Engineer: What is the target, and where does the binder sit?

Analyst: It is a ubiquitin Mut7-C domain-containing protein from a Deltaproteobacteria bacterium, possibly just one domain of it. The site centres on a largely hydrophobic helical stretch near the C-terminus, flanked by strands and loops.

Engineer: The target sequence is: MGENKAPLRLILGGKLTTYHPDAKRGAVEVDLETPTRVDSLLKGLGIPVKEARVLMLNHKKAFLNSIVRPGDRLGIFPPELAFNLYVALELAHNDEECAGES

The starting binder, a 91-residue minibinder, is: SESIFEILYRMNGGSYEKMGKFLIKSLESNIKEIESMEEMKDIEKLFLLEKNLFEKLIEAVKKGEVKSKKDFKSVMKKHAPDIIKWFKSDN

This is the structural model for those sequences.
Amino acid sequence: MGENKAPLRLILGGKLTTYHPDAKRGAVEVDLETPTRVDSLLKGLGIPVKEARVLMLNHKKAFLNSIVRPGDRLGIFPPELAFNLYVALELAHNDEECAGES
Amino acid sequence: SESIFEILYRMNGGSYEKMGKFLIKSLESNIKEIESMEEMKDIEKLFLLEKNLFEKLIEAVKKGEVKSKKDFKSVMKKHAPDIIKWFKSDN
Repeated sequence: MGENKAPLRLILGGKLTTYHPDAKRGAVEVDLETPTRVDSLLKGLGIPVKEARVLMLNHKKAFLNSIVRPGDRLGIFPPELAFNLYVALELAHNDEECAGES
Repeated sequence: SESIFEILYRMNGGSYEKMGKFLIKSLESNIKEIESMEEMKDIEKLFLLEKNLFEKLIEAVKKGEVKSKKDFKSVMKKHAPDIIKWFKSDN
């Protein structure tokens, strides 16, 4: 069934792929009716908050109270990958803003 | 607020070389864990880009080119574009 709204593009890392049948093939398209909090999305997907250790929304670190909208890209990653993902996010954030030097 | 790199620098005795080696070891552990997983291919690519950056940091330190936080940030800025590109790529 086609929708006029752009879907949310969801990336589930590692063992989190068990929460969606298509997740092992990369990004999963999720239809959103309205802007949705990340914690509400996790609940709807059945993903425990403690397993959703790193949240990345549109190239930036996100939080449980962040709002996802149609067309957004959200990555959800487990604790065992968190440190190196945080390092990557810091590298991308600092270079983009150049503010990391100050 | 304090960046993760400022924390790691202090944790590694104020040594950018030790910090780089610590980061590479952490990345190698994750890379080895996920390298056989088809669903983790894009994440493996990201970790390899990070590893390359920290290898360049260690090279710069050994050449005497990293003596300050400013020098460290210059190395990050030089090699971070590939990581930024990864965050902008479609799967």

How do they meet?

Analyst: The binder's four helices gather around target F83, V87, A88, L91 and A92, while binder S26 and N30 hydrogen-bond to target N84. All structures and outcomes here are computed, not measured. Each design changes the parent, meaning the best binder so far.

Engineer: Categorise the design with E33D, A80L and I83E.

Analyst: Strongly affinity-reducing, by prediction, with no reliable placement on the target. In the parent, A80 and I83 in helix 4 lie by target L91, so glutamate at 83 may put charge in a greasy contact. E33D keeps a negative charge near target E80.

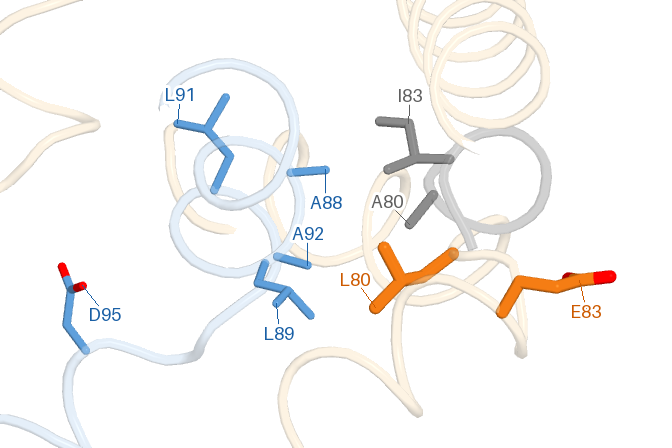
A80L and I83E near target A88, L91 and A92, with old side chains gray, new ones orange and target residues blue. In every panel, a dashed line is a polar contact in that particular model; the discussion ignores those that don't recur across predictions.

Engineer: Would S26L, E50W and K88E be a step backward?

Analyst: Yes, predicted binding worsens greatly, and the pose becomes uncertain. Leucine cannot supply S26's side-chain hydrogen bond to target N84, and tryptophan may crowd target A88, where E50 rests. Binder K88 has no lasting contact to lose.

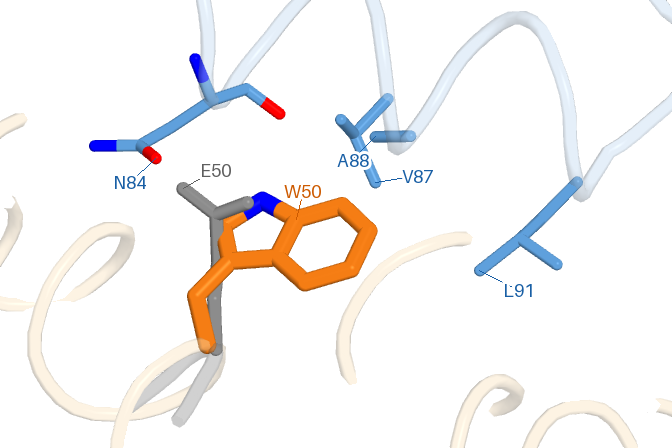
E50W near target N84, V87, A88 and L91.

Engineer: If we make F5N, L46I and E50M, do we lose affinity?

Analyst: No, predicted affinity is about level, and the parent stays. M50 in helix 3 extends from target A88 to V87 and L91. But N5 gives up most of phenylalanine's packing, and I46 only grazes target A88. Gains and losses may cancel.

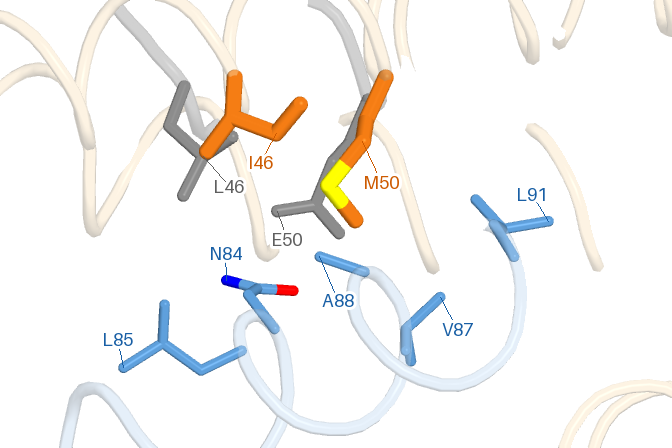
E50M and L46I near target L85, V87, A88 and L91.

Engineer: How would you categorise F47W, L53I and I83V?

Analyst: As heavily affinity-reducing in the prediction, with no dependable pose. The parent's F47 lies against target L81, N84 and L85, where tryptophan may not fit. The other changes reshape side chains touching target L91.

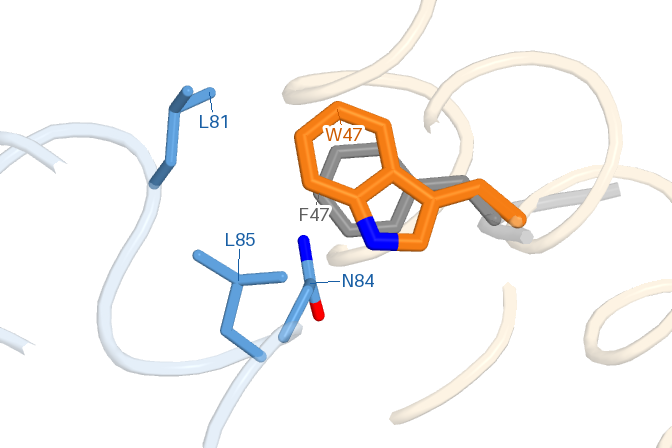
F47W laid onto the parent's pose, near target L81, N84 and L85.

Engineer: Are E50R, P81L and I83M a step backward?

Analyst: Yes, a long one by prediction, and the binder's position is unresolved. The changes reverse the charge beside target A88, put a more flexible chain by target L91, and remove a helix 4 proline with no regular target contact. Their effects cannot be separated.

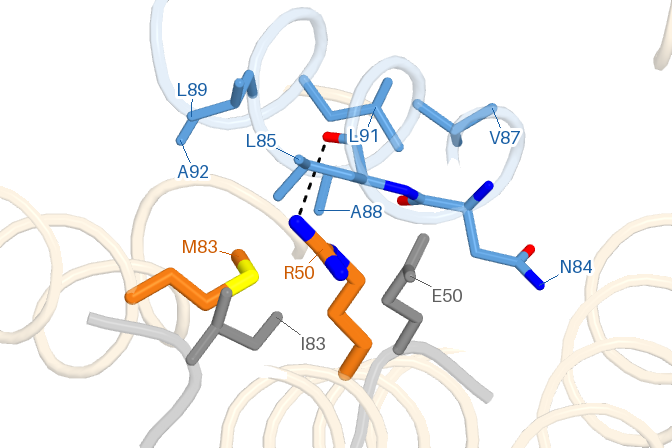
E50R and I83M near target V87, A88, L91 and A92.

Engineer: Do we lose affinity with S3T, F5L and A80R?

Analyst: No, we are predicted to gain it, and all three enter the new parent. Where alanine only brushed target L91, R80 hydrogen-bonds to the backbone of target L91 and H93, plausibly capping the helix end. T3 turns a slight touch on target E90 into a hydrogen bond. L5 gives up phenylalanine's packing, but its backbone and that of binder I4 now bond to E90 too.

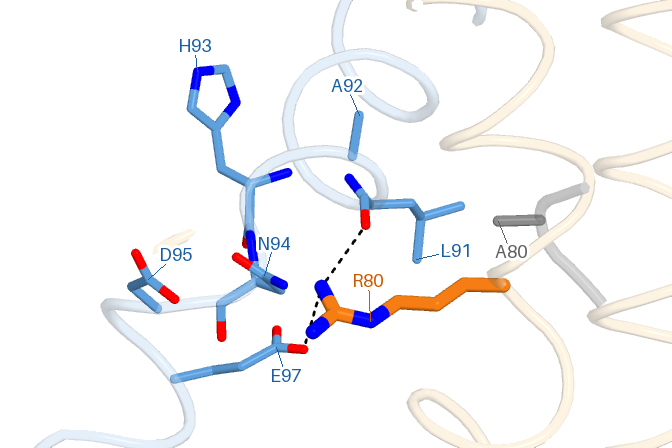
A80R near target L91, A92, H93 and N94.

Engineer: What category fits T3L, D42E and E50A?

Analyst: Severely affinity-reducing, as modelled, with no trustworthy pose. Leucine cannot make T3's bond to target E90, nor alanine E50's bond to the backbone of target A88. D42 in helix 3 forms a salt bridge with target R73 in this parent, which longer glutamate might misalign.

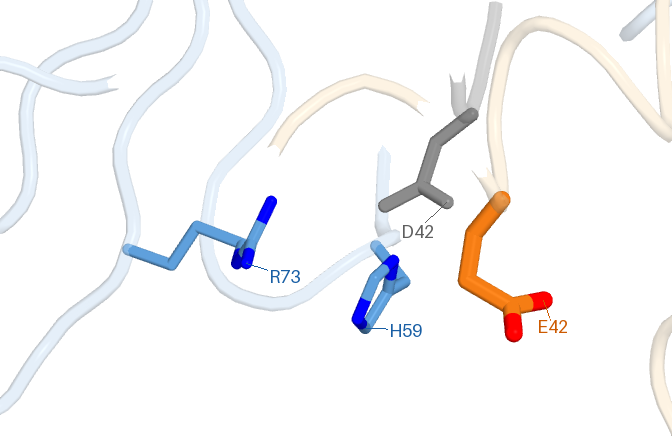
D42E near target H59 and R73.

Engineer: Would F47Q, E50G and L53I set us back?

Analyst: Yes, predicted binding is far worse, and no arrangement is convincing. Glutamine replaces the ring against target N84 and L85, glycine may loosen helix 3 beside target A88, and isoleucine alters the fit against target L91.

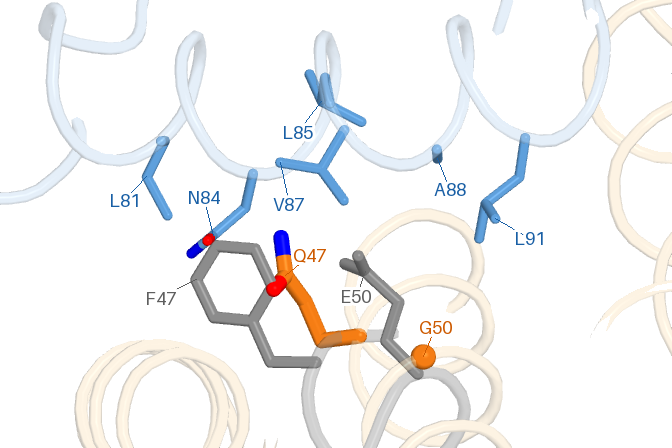
F47Q and E50G near target N84, L85, V87 and A88.

Engineer: If we make E39A, E50T and L53V, does affinity fall?

Analyst: No, predicted affinity rises, so these form the new parent. Loop residue 39 moves from target I11 and G26 to G26 and A27, and its backbone bonds to target R73. T50 loses the bond to target A88 and makes only light contact, while V53 still meets target L91. Binder W86 and S89 gain hydrogen bonds to target H59. Smaller side chains may let the edges settle, but no change is isolated.

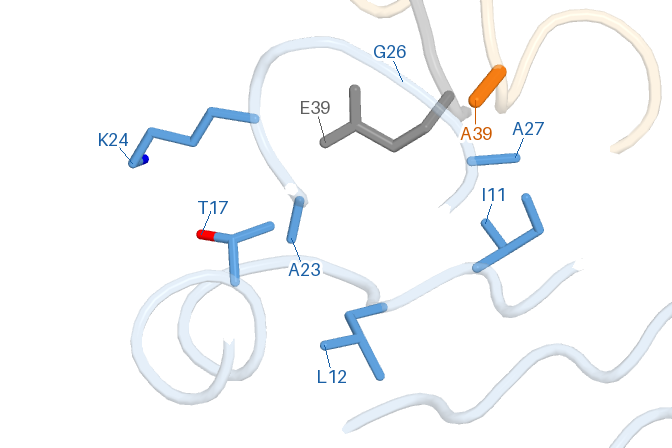
E39A near target I11, G26 and A27.

Engineer: Categorise L5F, S74E and R80A.

Analyst: Strongly affinity-reducing, by prediction, and the pose shifts. F5 reaches target L91, but the bonds from binder residues 3 to 5 to target E90 disappear, as do R80's backbone bonds. Position 74 stays off the interface. Two changes restore starting residues, supporting the value of L5 and R80 as a pair.

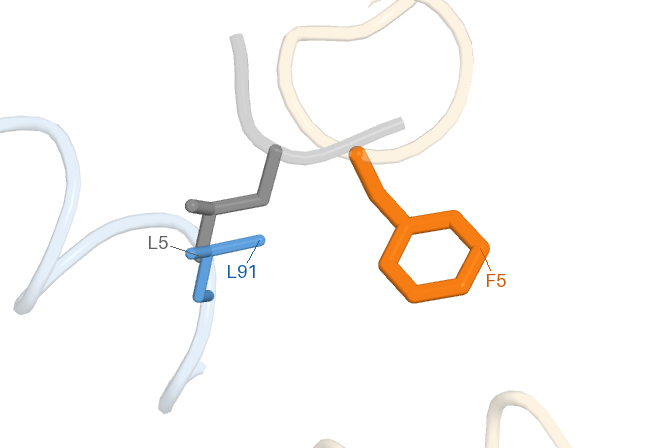
L5F near target L91, with the old binder laid onto the new pose.

Engineer: Would A39G, I83G and I84V be a step backward?

Analyst: Yes, modelled binding worsens greatly. G39 loses the bond to target R73, G83 abandons target L91 and A92, and V84 only skims A92. Binder W86 also leaves target M56 and H59. Trimming helix 4 this far probably hollows out its contact face.

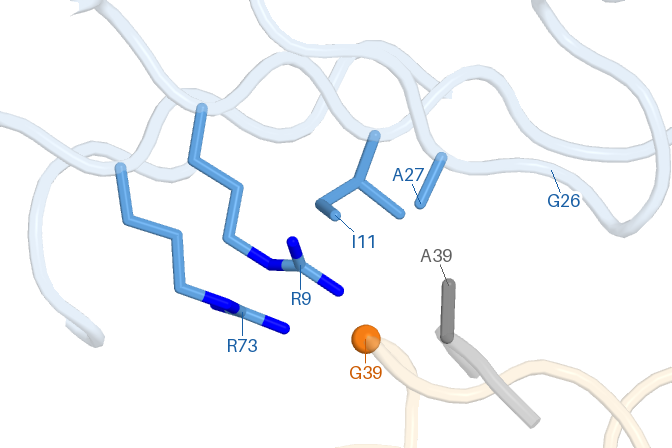
A39G near target I11, G26, A27 and R73.

Engineer: Do L23M, E33D and F87Y cost affinity?

Analyst: Yes, predicted affinity falls. M23 still meets target F83 and V87, and D33 no longer sits close to the like-charged target E80. Y87 trades target M56 and A88 for H59 and K60, perhaps because its hydroxyl prefers polar surroundings. The binder's N-terminal bonds to target E90 also go.

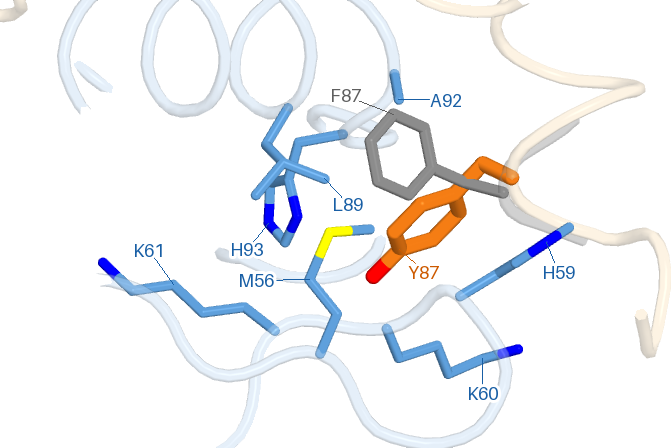
F87Y near target M56, H59, K60, L89 and A92.

Engineer: Where do T3S, N30H and V53L fall?

Analyst: They are predicted to be sharply affinity-reducing, with the pose in doubt. The parent's N30 in helix 2 bonds to target N84 and the backbone of E80, a geometry histidine may not match. Serine drops T3's methyl by target E90, and leucine restores bulk by target L91.

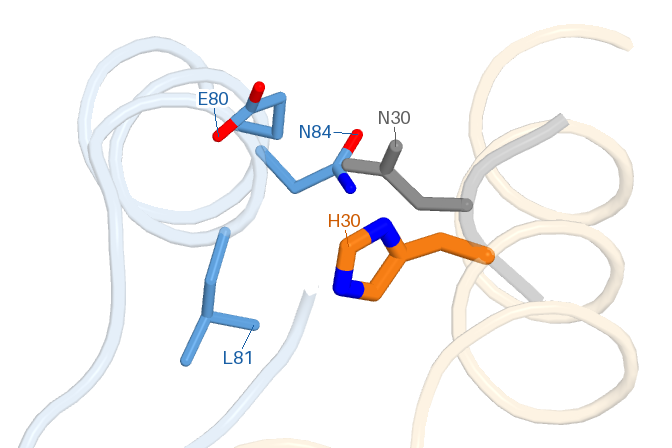
N30H near target E80, L81 and N84.

Engineer: Are F22H, I84V and F87L a backward step?

Analyst: Yes, predicted binding worsens. H22 loses phenylalanine's contact with target F83. V84 keeps target A92, but L87, though it picks up target H59, lets go of M56, A88 and L89. The phenyl rings probably cover these hydrophobic patches better.

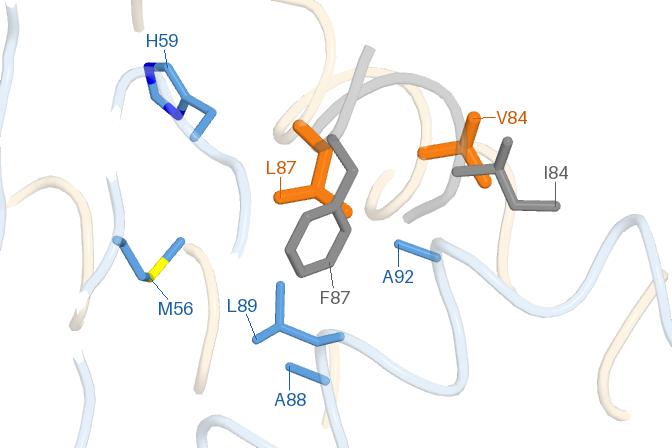
F87L and I84V near target M56, H59, A88, L89 and A92.

Engineer: If we make D42A, K77I and I84S, do we lose affinity?

Analyst: Yes, much of it, by prediction. Alanine removes D42's salt bridge to target R73 and its hydrogen bond to target H59, and binder W86 and S89 lose their H59 bonds too. Small, polar S84 leaves target A92. Position 77 stays clear of the target.

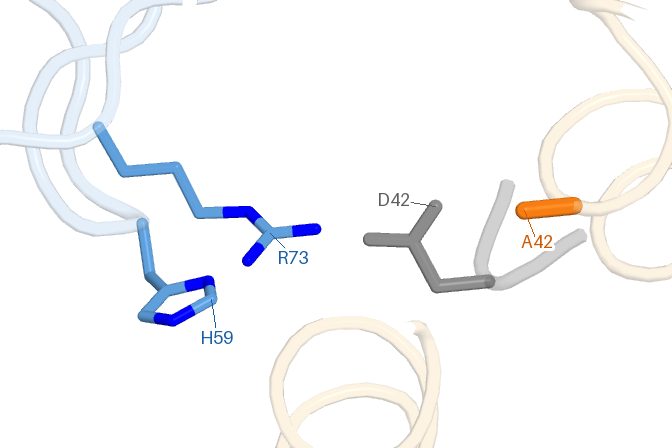
D42A near target H59 and R73.

Engineer: Categorise L23M, M37R and F54S.

Analyst: Affinity-reducing, as computed. S54 loses the ring's hold on target V87 and L91, and M23 keeps only a faint touch on V87, so hydrophobic cover thins. Loop residue 37 exchanges a glancing contact with target T17 for similar ones with G14 and K24.

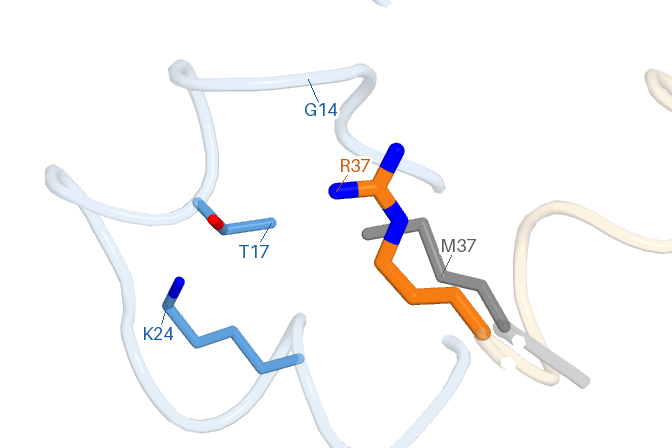
M37R near target G14, T17 and K24.

Engineer: Would I4K, F54L and N91E take us backward?

Analyst: Yes, modelled binding is much worse, and the binder shifts. Position 4 loses target Y86 and E90, position 54 loses target V87 and L91, and position 91 loses target H59 and R73. Nearby opposite charges might seem to suit K4 and E91, but neither finds a lasting partner.

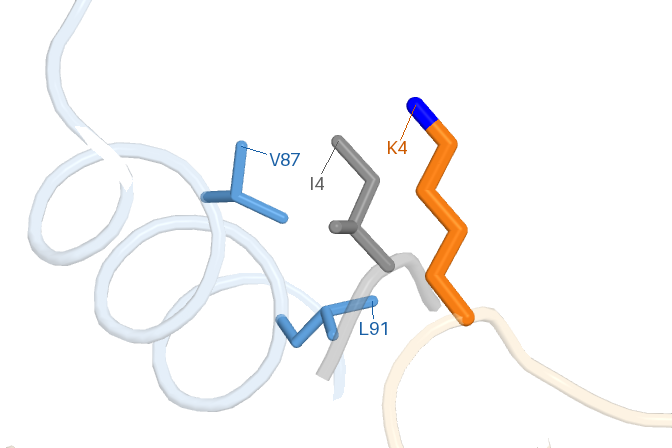
I4K near target V87 and L91, with the old binder laid onto the new pose.

Engineer: Do we lose affinity with L23W, L46F and S89N?

Analyst: Yes, predicted affinity drops steeply. W23 keeps target F83 and V87, and F46 spreads from target A88 to L85, L89 and A92. Yet N89 loses serine's bond to target H59, and the bonds from binder D42 to H59 and binder A39 to target R73 vanish. The added bulk may pry that edge away.

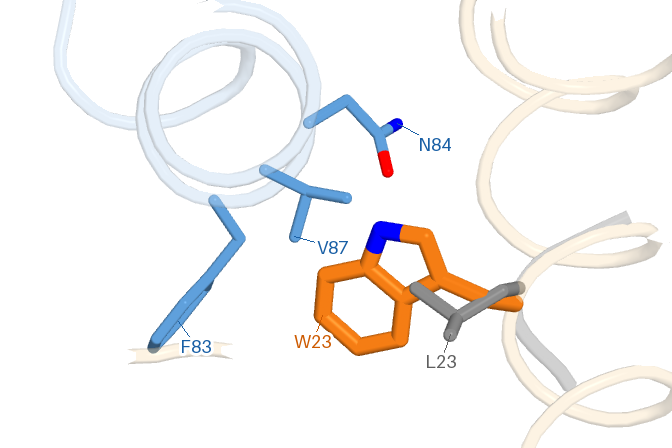
L23W near target F83, N84 and V87.

Engineer: What category do L8F, N30W and V53N get?

Analyst: Strongly affinity-reducing, by prediction, with no credible pose. Tryptophan is unlikely to reproduce N30's bonds to target E80 and N84. Phenylalanine adds bulk where L8 meets target F83, and asparagine puts a polar group where V53 meets target L91.

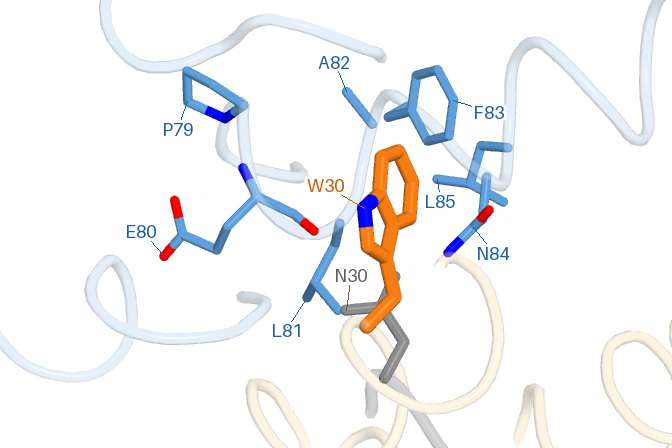
N30W laid onto the parent's pose, near target E80, L81 and N84.

Engineer: Which design comes out best overall?

Analyst: The one carrying S3T, F5L, E39A, E50T, L53V and A80R. Its predicted binding is far better than the starting binder's, and its interface is modelled with confidence. Its sequence is: SETILEILYRMNGGSYEKMGKFLIKSLESNIKEIESMEAMKDIEKLFLLTKNVFEKLIEAVKKGEVKSKKDFKSVMKKHRPDIIKWFKSDN

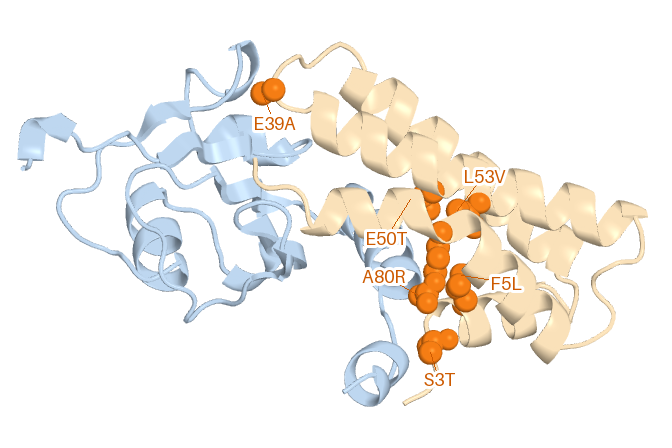
The whole final complex, with the target pale blue, the binder pale orange and side chains that differ from the start as orange spheres.

Engineer: So what does this target want from a binder?

Analyst: The predictions favor a fitted hydrophobic face around its helix, though changes come in groups, so individual preferences are inferences. Binder L8, F22 and L23 cover target F83, F47 meets N84 and L85, and V53, F54, I83 and I84 surround L91 and A92. Binder F87 spans target M56, A88, L89 and A92.

They also favor polar anchors around that face: binder T3 and the backbone of I4 and L5 for target E90, S26 and N30 for target N84, and R80 for the backbone at the helix end. Binder D42, W86, S89 and a small A39 engage the target's H59 and R73 edge. Position 50 needs no hydrogen bond, since lightly touching threonine serves in the best design.

The predictions argue against glycine or polar residues at the hydrophobic contacts, tryptophan in the positions tried, and replacing N30, D42 or I83. Extra packing is not favored when polar anchors are lost along with it.